The target was a DUF4258 domain-containing protein from Campylobacterales, or possibly one domain of it: MKYKLTGHAIDVMTSRGITIEWIERAVESPSFHTSISDFEEHFFKTIEEVSNWCLKVVVNPTSMKIVTAYFDRNMRKKGCKDEN

The starting binder was an antibody Fv: VH: EVQLQESGPSLVKPSQTLSLTCSVTGDSDGAFPLSWIRKFPGNKLEYMGYIIAIGPSFYHPSLKSRISITRDTSKNQHYLQLSSVTTEDTATYYCANSMIAYWGEGTLVTVSA VL: DIVLTQSPATLSVTPGDSVSLSCRASQSISYGLHWYQQKSHESPRLLIKYDFTRYSGIPSRFSGSGSGTDFTLSINSVETEDFGMYFCQQIYIPSRTFGGGTKLEIK

Co-folded model of the target and the binder:
């Protein structure tokens, strides 16, 4: 994975039940992703092991760091895909 | 600060359902997994699964057909149910919070005819 | 699933000795290893999180090292309070598997 995890970010994601392999999966093979700005990009991945919940991973592509991750209930309802 | 305490029967007969409660006191609003772990005779630890406030539960695949982890947010209580128990389910059962940094005292459950 | 193999199963030492406990993973894990101590009649205590980060209040004689598949818990100058069981745990995938443990006992 080309993005780095900080100790704080790992603590936050672990408290949300998110494992490191799911984060790697989402950024390396996303279901879809969207660039918000030079400092924020969102990756979304359906995670089959947990009933196809949609994992959202937020990165800063300028610093190459994982910012946060969480399961997005609204995106799960949308099938973990971008809806304009 | 979070405090965890397991409670439930210490003796369960084979084929019955083992039911345990984890009572949480202190700041339980944190979005961290509440996990169940058991320690077998012979000092083997098994991670059983977790529940979180928002998101999916996870169960270890070897237990998935027999395990349920639920909660009652109004009581700050979490529940473990393990169905169709055998003597191989005899263990000390722990509940633990995020990062497995805070563990309850553990409760020994013996499965015996 | 990820298998964690701890070695040795038992380590007999004299207080003051420095020791290393091994945990080997069946596949590469990054930032995904915790170390615990469990003394008789106590609940496990988190020592090291995320491979090498000492948990709050853990004495500096405990340190974690390694990466990939090979991880080590080091105890510099073992004290009498350190005897007990030591477990590694992977948190890289959701099964969060524990190793079989190493017993640290007085020689």
């Amino acid at each position: 994975m080309k993005y780095k995890l900080t100790g704080h970010a790992i603590d936050v994601m672990t408290s949300r039940g998110i494992t490191i392999e799911w984060i790697e999966r989402a950024v390396e093979s996303p279901s879809f992703h969207t660039s918000i700005s030079d400092f924020e990009e969102h990756f979304f991945k359906t995670i089959e092991e947990v009933s196809n919940w949609c994992l959202k991973v937020v990165v800063n592509p300028t610093s190459m760091k994982i910012v946060t991750a969480y399961f997005d209930r609204n995106m799960r309802k949308k099938g973990c895909k971008d809806e304009n | 600060e979070v405090q965890l305490q397991e409670s439930g029967p210490s003796l369960v007969k084979p084929s019955q359902t083992l039911s345990l409660t984890c009572s949480v006191t202190g700041d339980s609003d944190g979005a961290f997994p509440l996990s169940w772990i058991r320690k077998f005779p012979g000092n083997k630890l098994e991670y059983m699964g977790y529940i979180i406030a928002i998101g999916p539960s996870f169960y270890h695949p070897s237990l998935k057909s027999r395990i349920s982890i639920t909660r009652d947010t109004s009581k700050n209580q979490h529940y473990l149910q393990l169905s169709s128990v055998t003597t191989e389910d005899t263990a000390t059962y722990y509940c633990a919070n995020s990062m497995i940094a805070y563990w309850g005292e553990g409760t020994l459950v013996t499965v015996s005819a | 699933d990820i298998v964690l193999t701890q070695s040795p199963a038992t380590l007999s030492v004299t207080p003051g000795d420095s020791v290393s406990l091994s945990c080997r993973a069946s596949q590469s894990i990054s930032y995904g290893l915790h170390w615990y101590q469990q003394k008789s009649h106590e609940s496990p205590r988190l020592l090291i999180k995320y491979d090498f980060t000492r948990y709050s209040g853990i004495p500096s004689r405990f340190s974690g090292s390694g990466s990939g598949t090979d991880f080590t818990l080091s105890i510099n100058s073992v004290e009498t309070e350190d005897f007990g069981m030591y477990f590694c745990q992977q948190i890289y995938i959701p099964s969060r598997t524990f190793g079989g443990g190493t017993k640290l006992e007085i020689k």

Residues are numbered sequentially along each chain, not by an antibody scheme. The structures and changes in binding described here were predicted by computation, and none was observed experimentally.

The site combined a helical stretch of the target, from I10 to E24, with a hydrophobic patch of V50, W53 and F71. Heavy-chain P56 lay on that patch, and heavy-chain Y50 hydrogen-bonded to the target's G17 backbone. Light-chain K49 and Y50 engaged target D11, while light-chain Y92 met target I20, E21 and E24. Each candidate was made from, and compared with, the best design so far, called the template.

## Candidate 1

Heavy-chain P33S+I52G+G55N was combined with light-chain K49Y. P33 had rested on target S15, I52 had grazed R16 and G17, G55 had skirted W53, and K49 had formed a salt bridge with D11. The candidate scored below the template. Heavy-chain N55 bonded to the target's R16 backbone and light-chain Y49 to D11, but heavy-chain S33 and G52 made no lasting contact. The salt bridge and the heavy-chain Y50 bond to G17 disappeared, losses that together may have outweighed the gains.

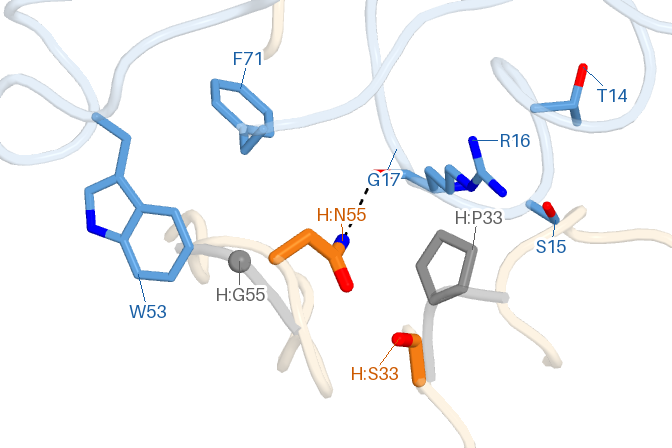
Heavy-chain P33S+G55N near target S15, R16 and W53, with old side chains gray, new ones orange and target residues blue. The close-ups each come from a single predicted structure, whose polar contacts are dashed; the description keeps to bonds found in a majority of the models.

## Candidate 2

Heavy-chain S57R and light-chain G32E replaced small residues that had brushed target V50 and I20, respectively. This pair was computed to be strongly unfavorable, and the complex could not be placed reliably. Bringing charges beside hydrophobic residues may have been costly, but neither mutation could be singled out.

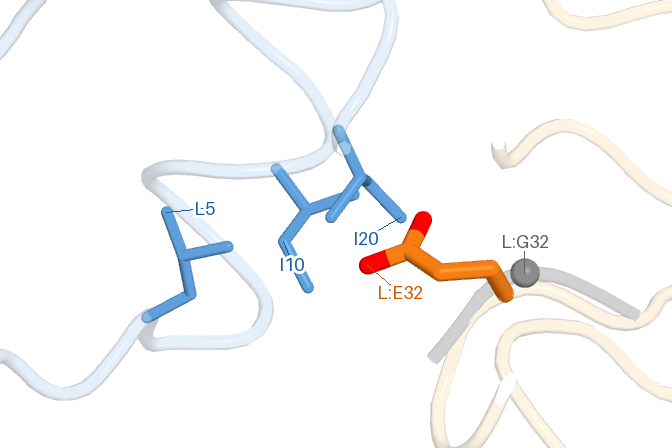
Light-chain G32E, laid onto the template's pose, near target L5, I10 and I20.

## Candidate 3

Heavy-chain A31D accompanied light-chain P94A. A31 had no stable target contact, whereas P94 had lain against target T19 and W22. The candidate scored above the template and replaced it. Light-chain A94 retained only W22, and heavy-chain D31 made no lasting contact, but heavy-chain P33 and I54 now reached target R16 and R73. A small loop adjustment may have helped, although the mutated residues' own contacts did not explain the gain.

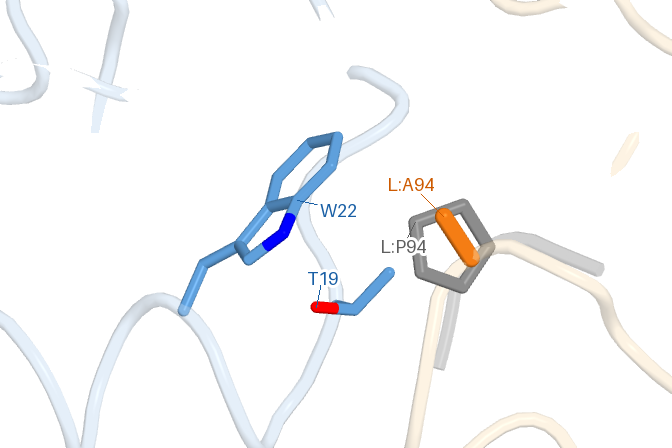
Light-chain P94A beside target T19 and W22.

## Candidate 4

In heavy-chain G55M+S98T, the glycine had been at the edge of target W53, and the serine close to T14 and S15. The candidate scored level with the template, which was kept. M55 reached target V50 and F71, while T98 remained peripheral. The added hydrophobic contact was perhaps offset as heavy-chain F32, P33 and I54 lost target S15, R16 and R73, respectively.

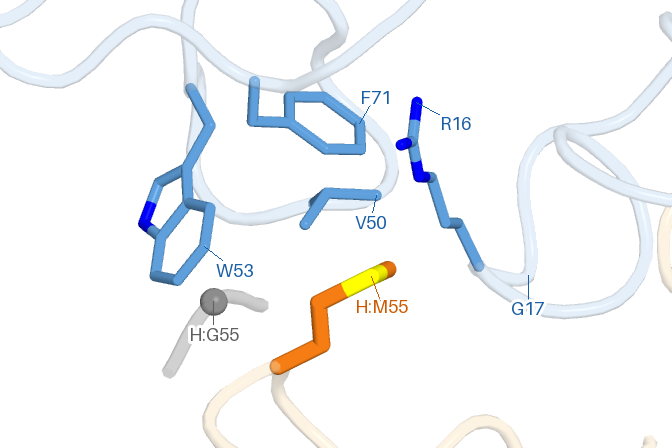
Heavy-chain G55M among target V50, W53 and F71.

## Candidate 5

Heavy-chain P33S+F58W was joined by light-chain K49Y+I93L. P33 had covered target S15 to G17, F58 had met E49 and V50, K49 had paired with D11, and I93 had touched E21. The combination was computed to be neutral and was not kept. Heavy-chain W58 and light-chain L93 preserved their predecessors' contacts, but light-chain Y49 and Y50 both lost target D11. A new backbone hydrogen bond between heavy-chain S33 and target S15, possible once proline's nitrogen was replaced by an NH, may have compensated.

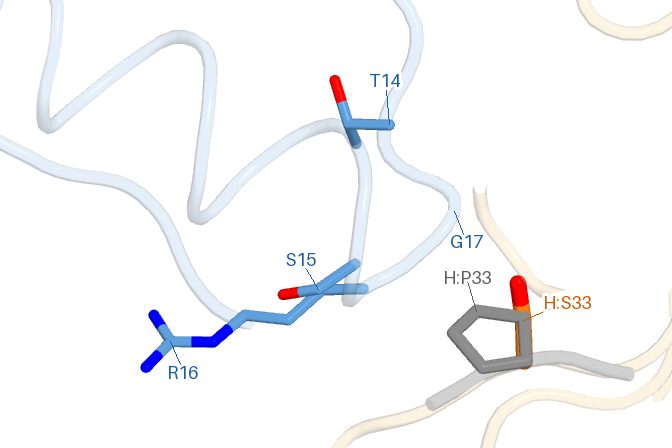
Heavy-chain P33S beside target T14 to G17.

## Candidate 6

This candidate carried heavy-chain P33N+I52F+F58Y and light-chain R96L. P33 had lain along target S15 to G17 and F58 against E49 and V50, while I52 had grazed R16, and R96 had grazed T14 and G17. It scored far below the template. Heavy-chain N33 bonded to the target's R16 backbone, and F52 reached W22, V50 and F71. However, heavy-chain Y58 lost V50, heavy-chain P56 lost F71, and light-chain L96 had no stable contact. The phenyl ring may have displaced its neighbors, though the size of the drop remained unexplained.

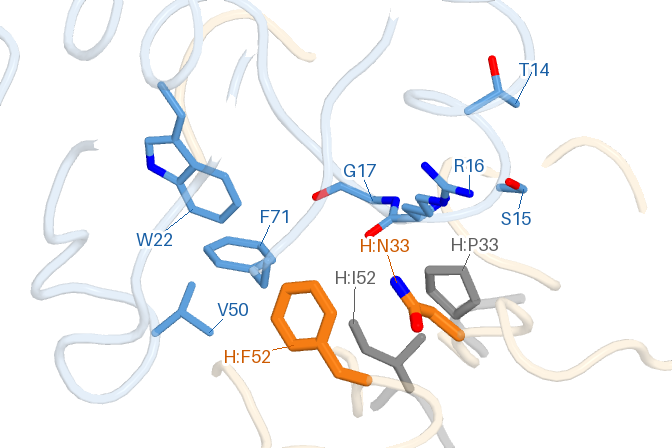
Heavy-chain P33N+I52F near target R16, W22, V50 and F71.

## Candidate 7

Heavy-chain I52M was tested with light-chain G32I+K49R+Y50N. I52 and G32 had been marginally in touch with target R16 and I20, respectively. K49 had paired with D11, and Y50 had rested on I10 and D11 while hydrogen-bonding to D11 and T14. The candidate scored neither above nor below the template, which stayed. Light-chain N50 lost those bonds, but R49 kept the salt bridge. New hydrophobic contacts, from light-chain I32 to target I10 and I20 and from heavy-chain M52 to W22 and F71, probably made up the difference.

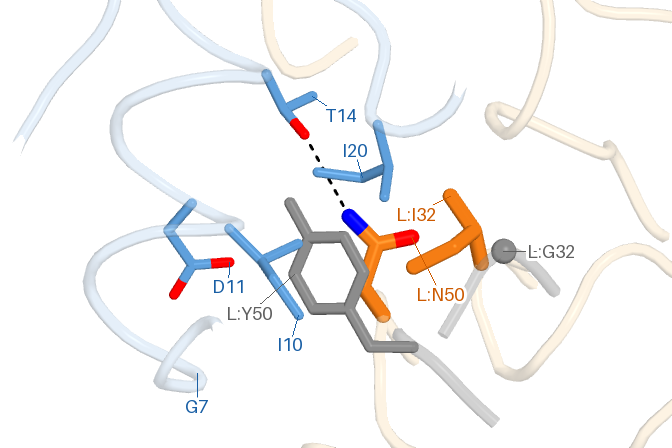
Light-chain Y50N+G32I near target I10, D11, T14 and I20.

## Candidate 8

Heavy-chain I54Y was paired with light-chain R96L. I54 had leaned on target R73, and R96 had lightly touched T14 and G17. The pair was computed to be unfavorable. Heavy-chain Y54 only skimmed target W53, light-chain L96 again lacked a stable contact, and heavy-chain F32 lost S15. Contacts seemed to have been given up with little in return.

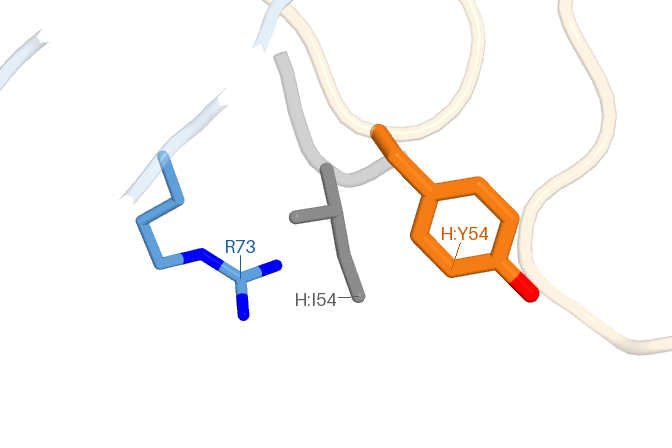
Heavy-chain I54Y near target R73.

## Candidate 9

Heavy-chain I52L+P56R came with light-chain S30D+Y31F. P56 had sat on target V50, W53 and F71, and Y31 on I10, while I52 and S30 had brushed R16 and I20. The result scored below the template. Heavy-chain L52 met target G17 and V50, and the mutated light-chain positions kept their contacts. Heavy-chain R56 held V50 and bonded to the E49 backbone, but left both aromatic residues. A charge may have suited this patch poorly, even though heavy-chain I54 moved onto V50 and W53.

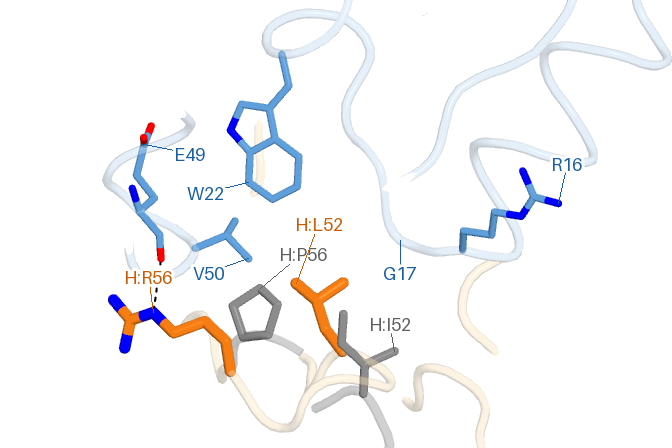
Heavy-chain P56R+I52L near target G17, E49 and V50, with the old binder laid onto the new pose.

## Candidate 10

Heavy-chain F32Y+S98Q was combined with light-chain Y31F+Y50K. F32 had contacted target S15, with S98 near T14 and S15. Both tyrosines had touched I10, and Y50 had also bonded to D11 and T14. These mutations were computed to be unfavorable. Heavy-chain Q98 took over S15 as Y32 withdrew, while light-chain F31 and K50 contacted only I10. The lysine formed no salt bridge with target D11, so the lost hydrogen bonds, with little to replace them, were a likely cost.

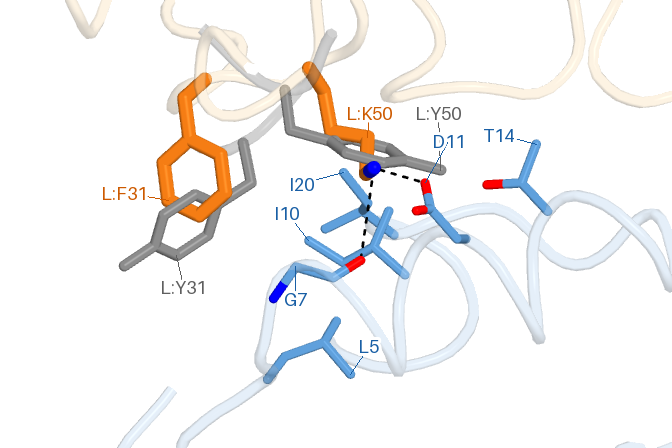
Light-chain Y50K+Y31F near target I10, D11 and T14.

## Candidate 11

The mutations were heavy-chain P33H+G55I+M99R and light-chain G32M. P33 had spanned target S15 to G17, M99 had touched S15, and G55 and G32 had bordered W53 and I20. The candidate scored below the template. Heavy-chain I55 gained target W53 and F71, and light-chain M32 settled against I20, but heavy-chain H33 and R99 made only glancing contacts. Heavy-chain P56 also lost F71, and light-chain Y31 lost I10. Bulkier polar residues may have fitted poorly around target S15.

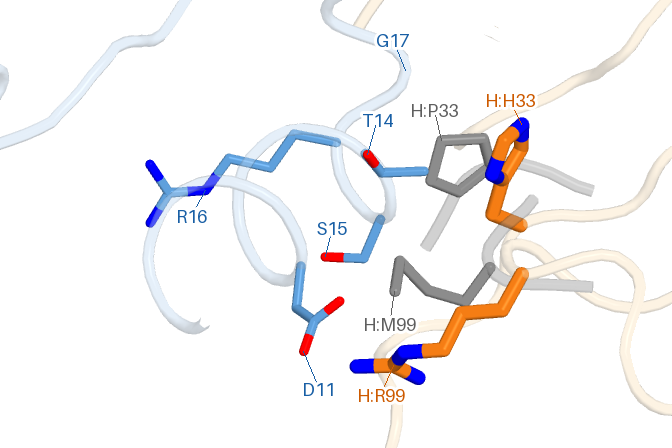
Heavy-chain P33H+M99R near target D11 and T14 to G17.

## Candidate 12

Heavy-chain P33A+I52L was joined by light-chain S30R+I93T. P33 had covered target S15 to G17 and I93 had met E21, while I52 and S30 had only approached R16 and I20. Scoring above the template, this candidate took its place. Heavy-chain L52 rested against target R16, and A33 just brushed S15. Light-chain T93 kept E21, R30 skimmed M1, K4 and I20, and Y31 gained L5. Alanine may have left room for closer seating, but no mutation was isolated, and I52L had also appeared in the unfavorable candidate 9.

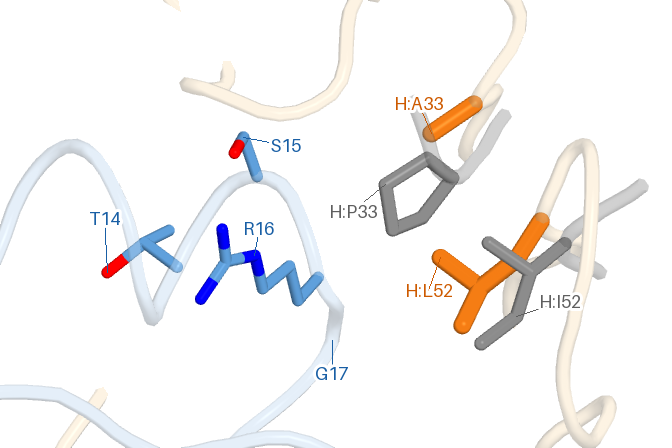
Heavy-chain P33A+I52L beside target S15, R16 and G17.

## Candidate 13

Heavy-chain P56V was tested with light-chain G32A+I91L+R96M. P56 had contacted target V50, W53 and F71, and the light-chain residues had lain loosely around T14, G17, T19 and I20. The set was computed to be neutral, leaving the template in place. The pose shifted, with heavy-chain V56 retaining only V50 and light-chain A32 meeting I20, while L91 and M96 stayed peripheral. A new salt bridge between heavy-chain D31 and target R16 perhaps balanced the lost aromatic contacts.

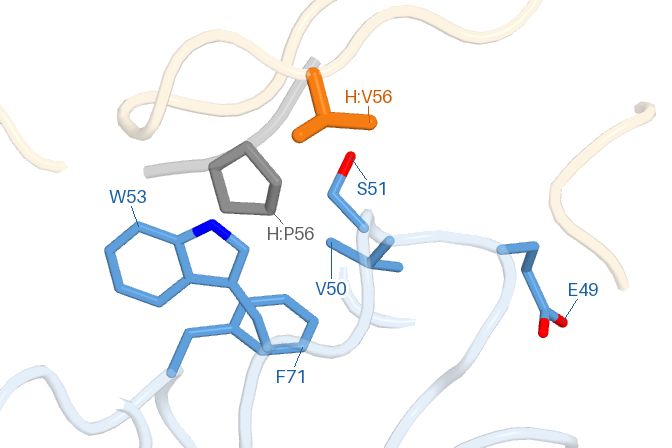
Heavy-chain P56V near target V50, W53 and F71.

## Candidate 14

In heavy-chain F32D+P56V+F58L+A101I, neither F32 nor A101 had held a stable target contact. P56 had covered target V50, W53 and F71, and F58 had touched V50. The combination was computed to be favorable and became the template. V56 again kept only V50, but this time heavy-chain I54 took over W53 and F71. L58 reached target W22, E49 and V50, and heavy-chain L52 moved from R16 to V50. D32 grazed S15, and I101 made no lasting contact. The gain plausibly came from aliphatic side chains sharing the hydrophobic patch more effectively.

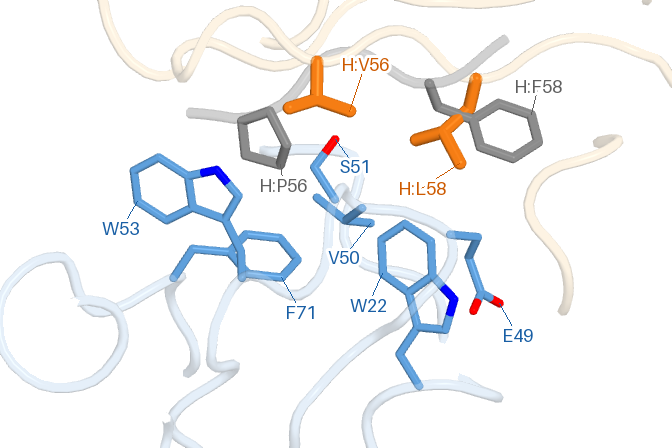
Heavy-chain P56V+F58L around target W22, E49, V50, W53 and F71.

## Candidate 15

Heavy-chain L52N accompanied light-chain Y31W+Y50W+Y92L. L52 had touched target G17 and V50. The tyrosines had combined close contact with hydrogen bonding: Y31 to the target's L5 backbone, Y50 to the I10 backbone, D11 and T14, and Y92 to E21 and E24. The candidate scored far below the template. Light-chain W31 lay against target M1, L5 and I20, W50 against T6, G7 and I10, and L92 against I20 alone. Heavy-chain N52 was only loosely engaged. All those hydrogen bonds were gone, which probably explained much of the decline.

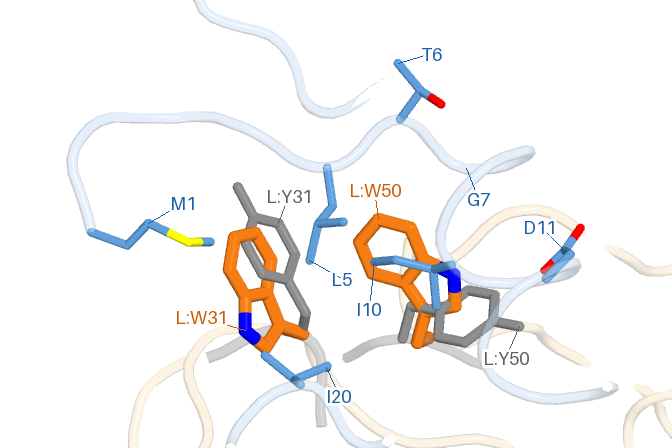
Light-chain Y31W+Y50W near target M1, L5, I10 and D11.

## The final design and the target's preferences

Candidate 14 was the best overall. It scored far above the starting binder, and its interface was predicted with confidence. It carried heavy-chain A31D+F32D+P33A+I52L+P56V+F58L+A101I and light-chain S30R+I93T+P94A.

Its sequence was: VH: EVQLQESGPSLVKPSQTLSLTCSVTGDSDGDDALSWIRKFPGNKLEYMGYILAIGVSLYHPSLKSRISITRDTSKNQHYLQLSSVTTEDTATYYCANSMIIYWGEGTLVTVSA VL: DIVLTQSPATLSVTPGDSVSLSCRASQSIRYGLHWYQQKSHESPRLLIKYDFTRYSGIPSRFSGSGSGTDFTLSINSVETEDFGMYFCQQIYTASRTFGGGTKLEIK

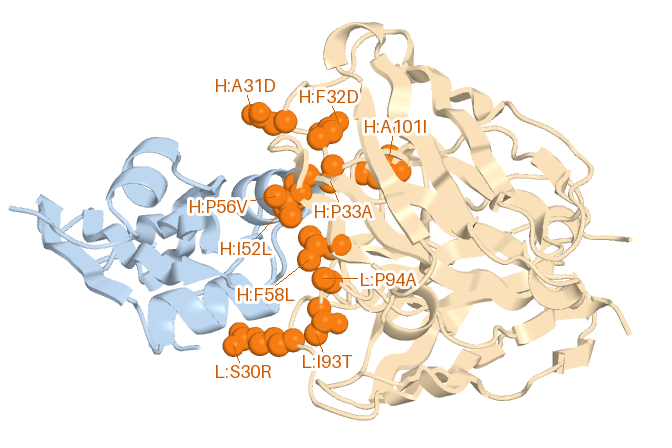
The whole final complex, with the target pale blue, the binder pale orange and side chains that differ from the start as orange spheres.

The predictions favored light-chain tyrosines at 31, 50 and 92, whose rings covered target L5, I10 and I20 while their hydrogen bonds secured the helical stretch and its neighboring loop. Charges were accommodated where they had partners: lysine, or apparently arginine, at light-chain 49 opposite target D11, and aspartate at heavy-chain 31 opposite R16. Around target T14 to G17, the favored arrangement was a small heavy-chain A33 bonding through its backbone to S15, with heavy-chain M99 alongside and heavy-chain Y50 bonding to G17. The target's W22, V50, W53 and F71 were best served by medium-sized aliphatic residues at heavy-chain 52, 54, 56 and 58.

The predictions argued against introducing charges beside target V50 or I20 where close contact was required, placing larger polar residues at heavy-chain 33 or 99, and stripping the tyrosines' hydrogen bonds without compensation. Enlarging heavy-chain G55 or light-chain G32 never accompanied an improvement. Because every candidate carried several mutations, these preferences were inferred from combinations and were not established for any single residue.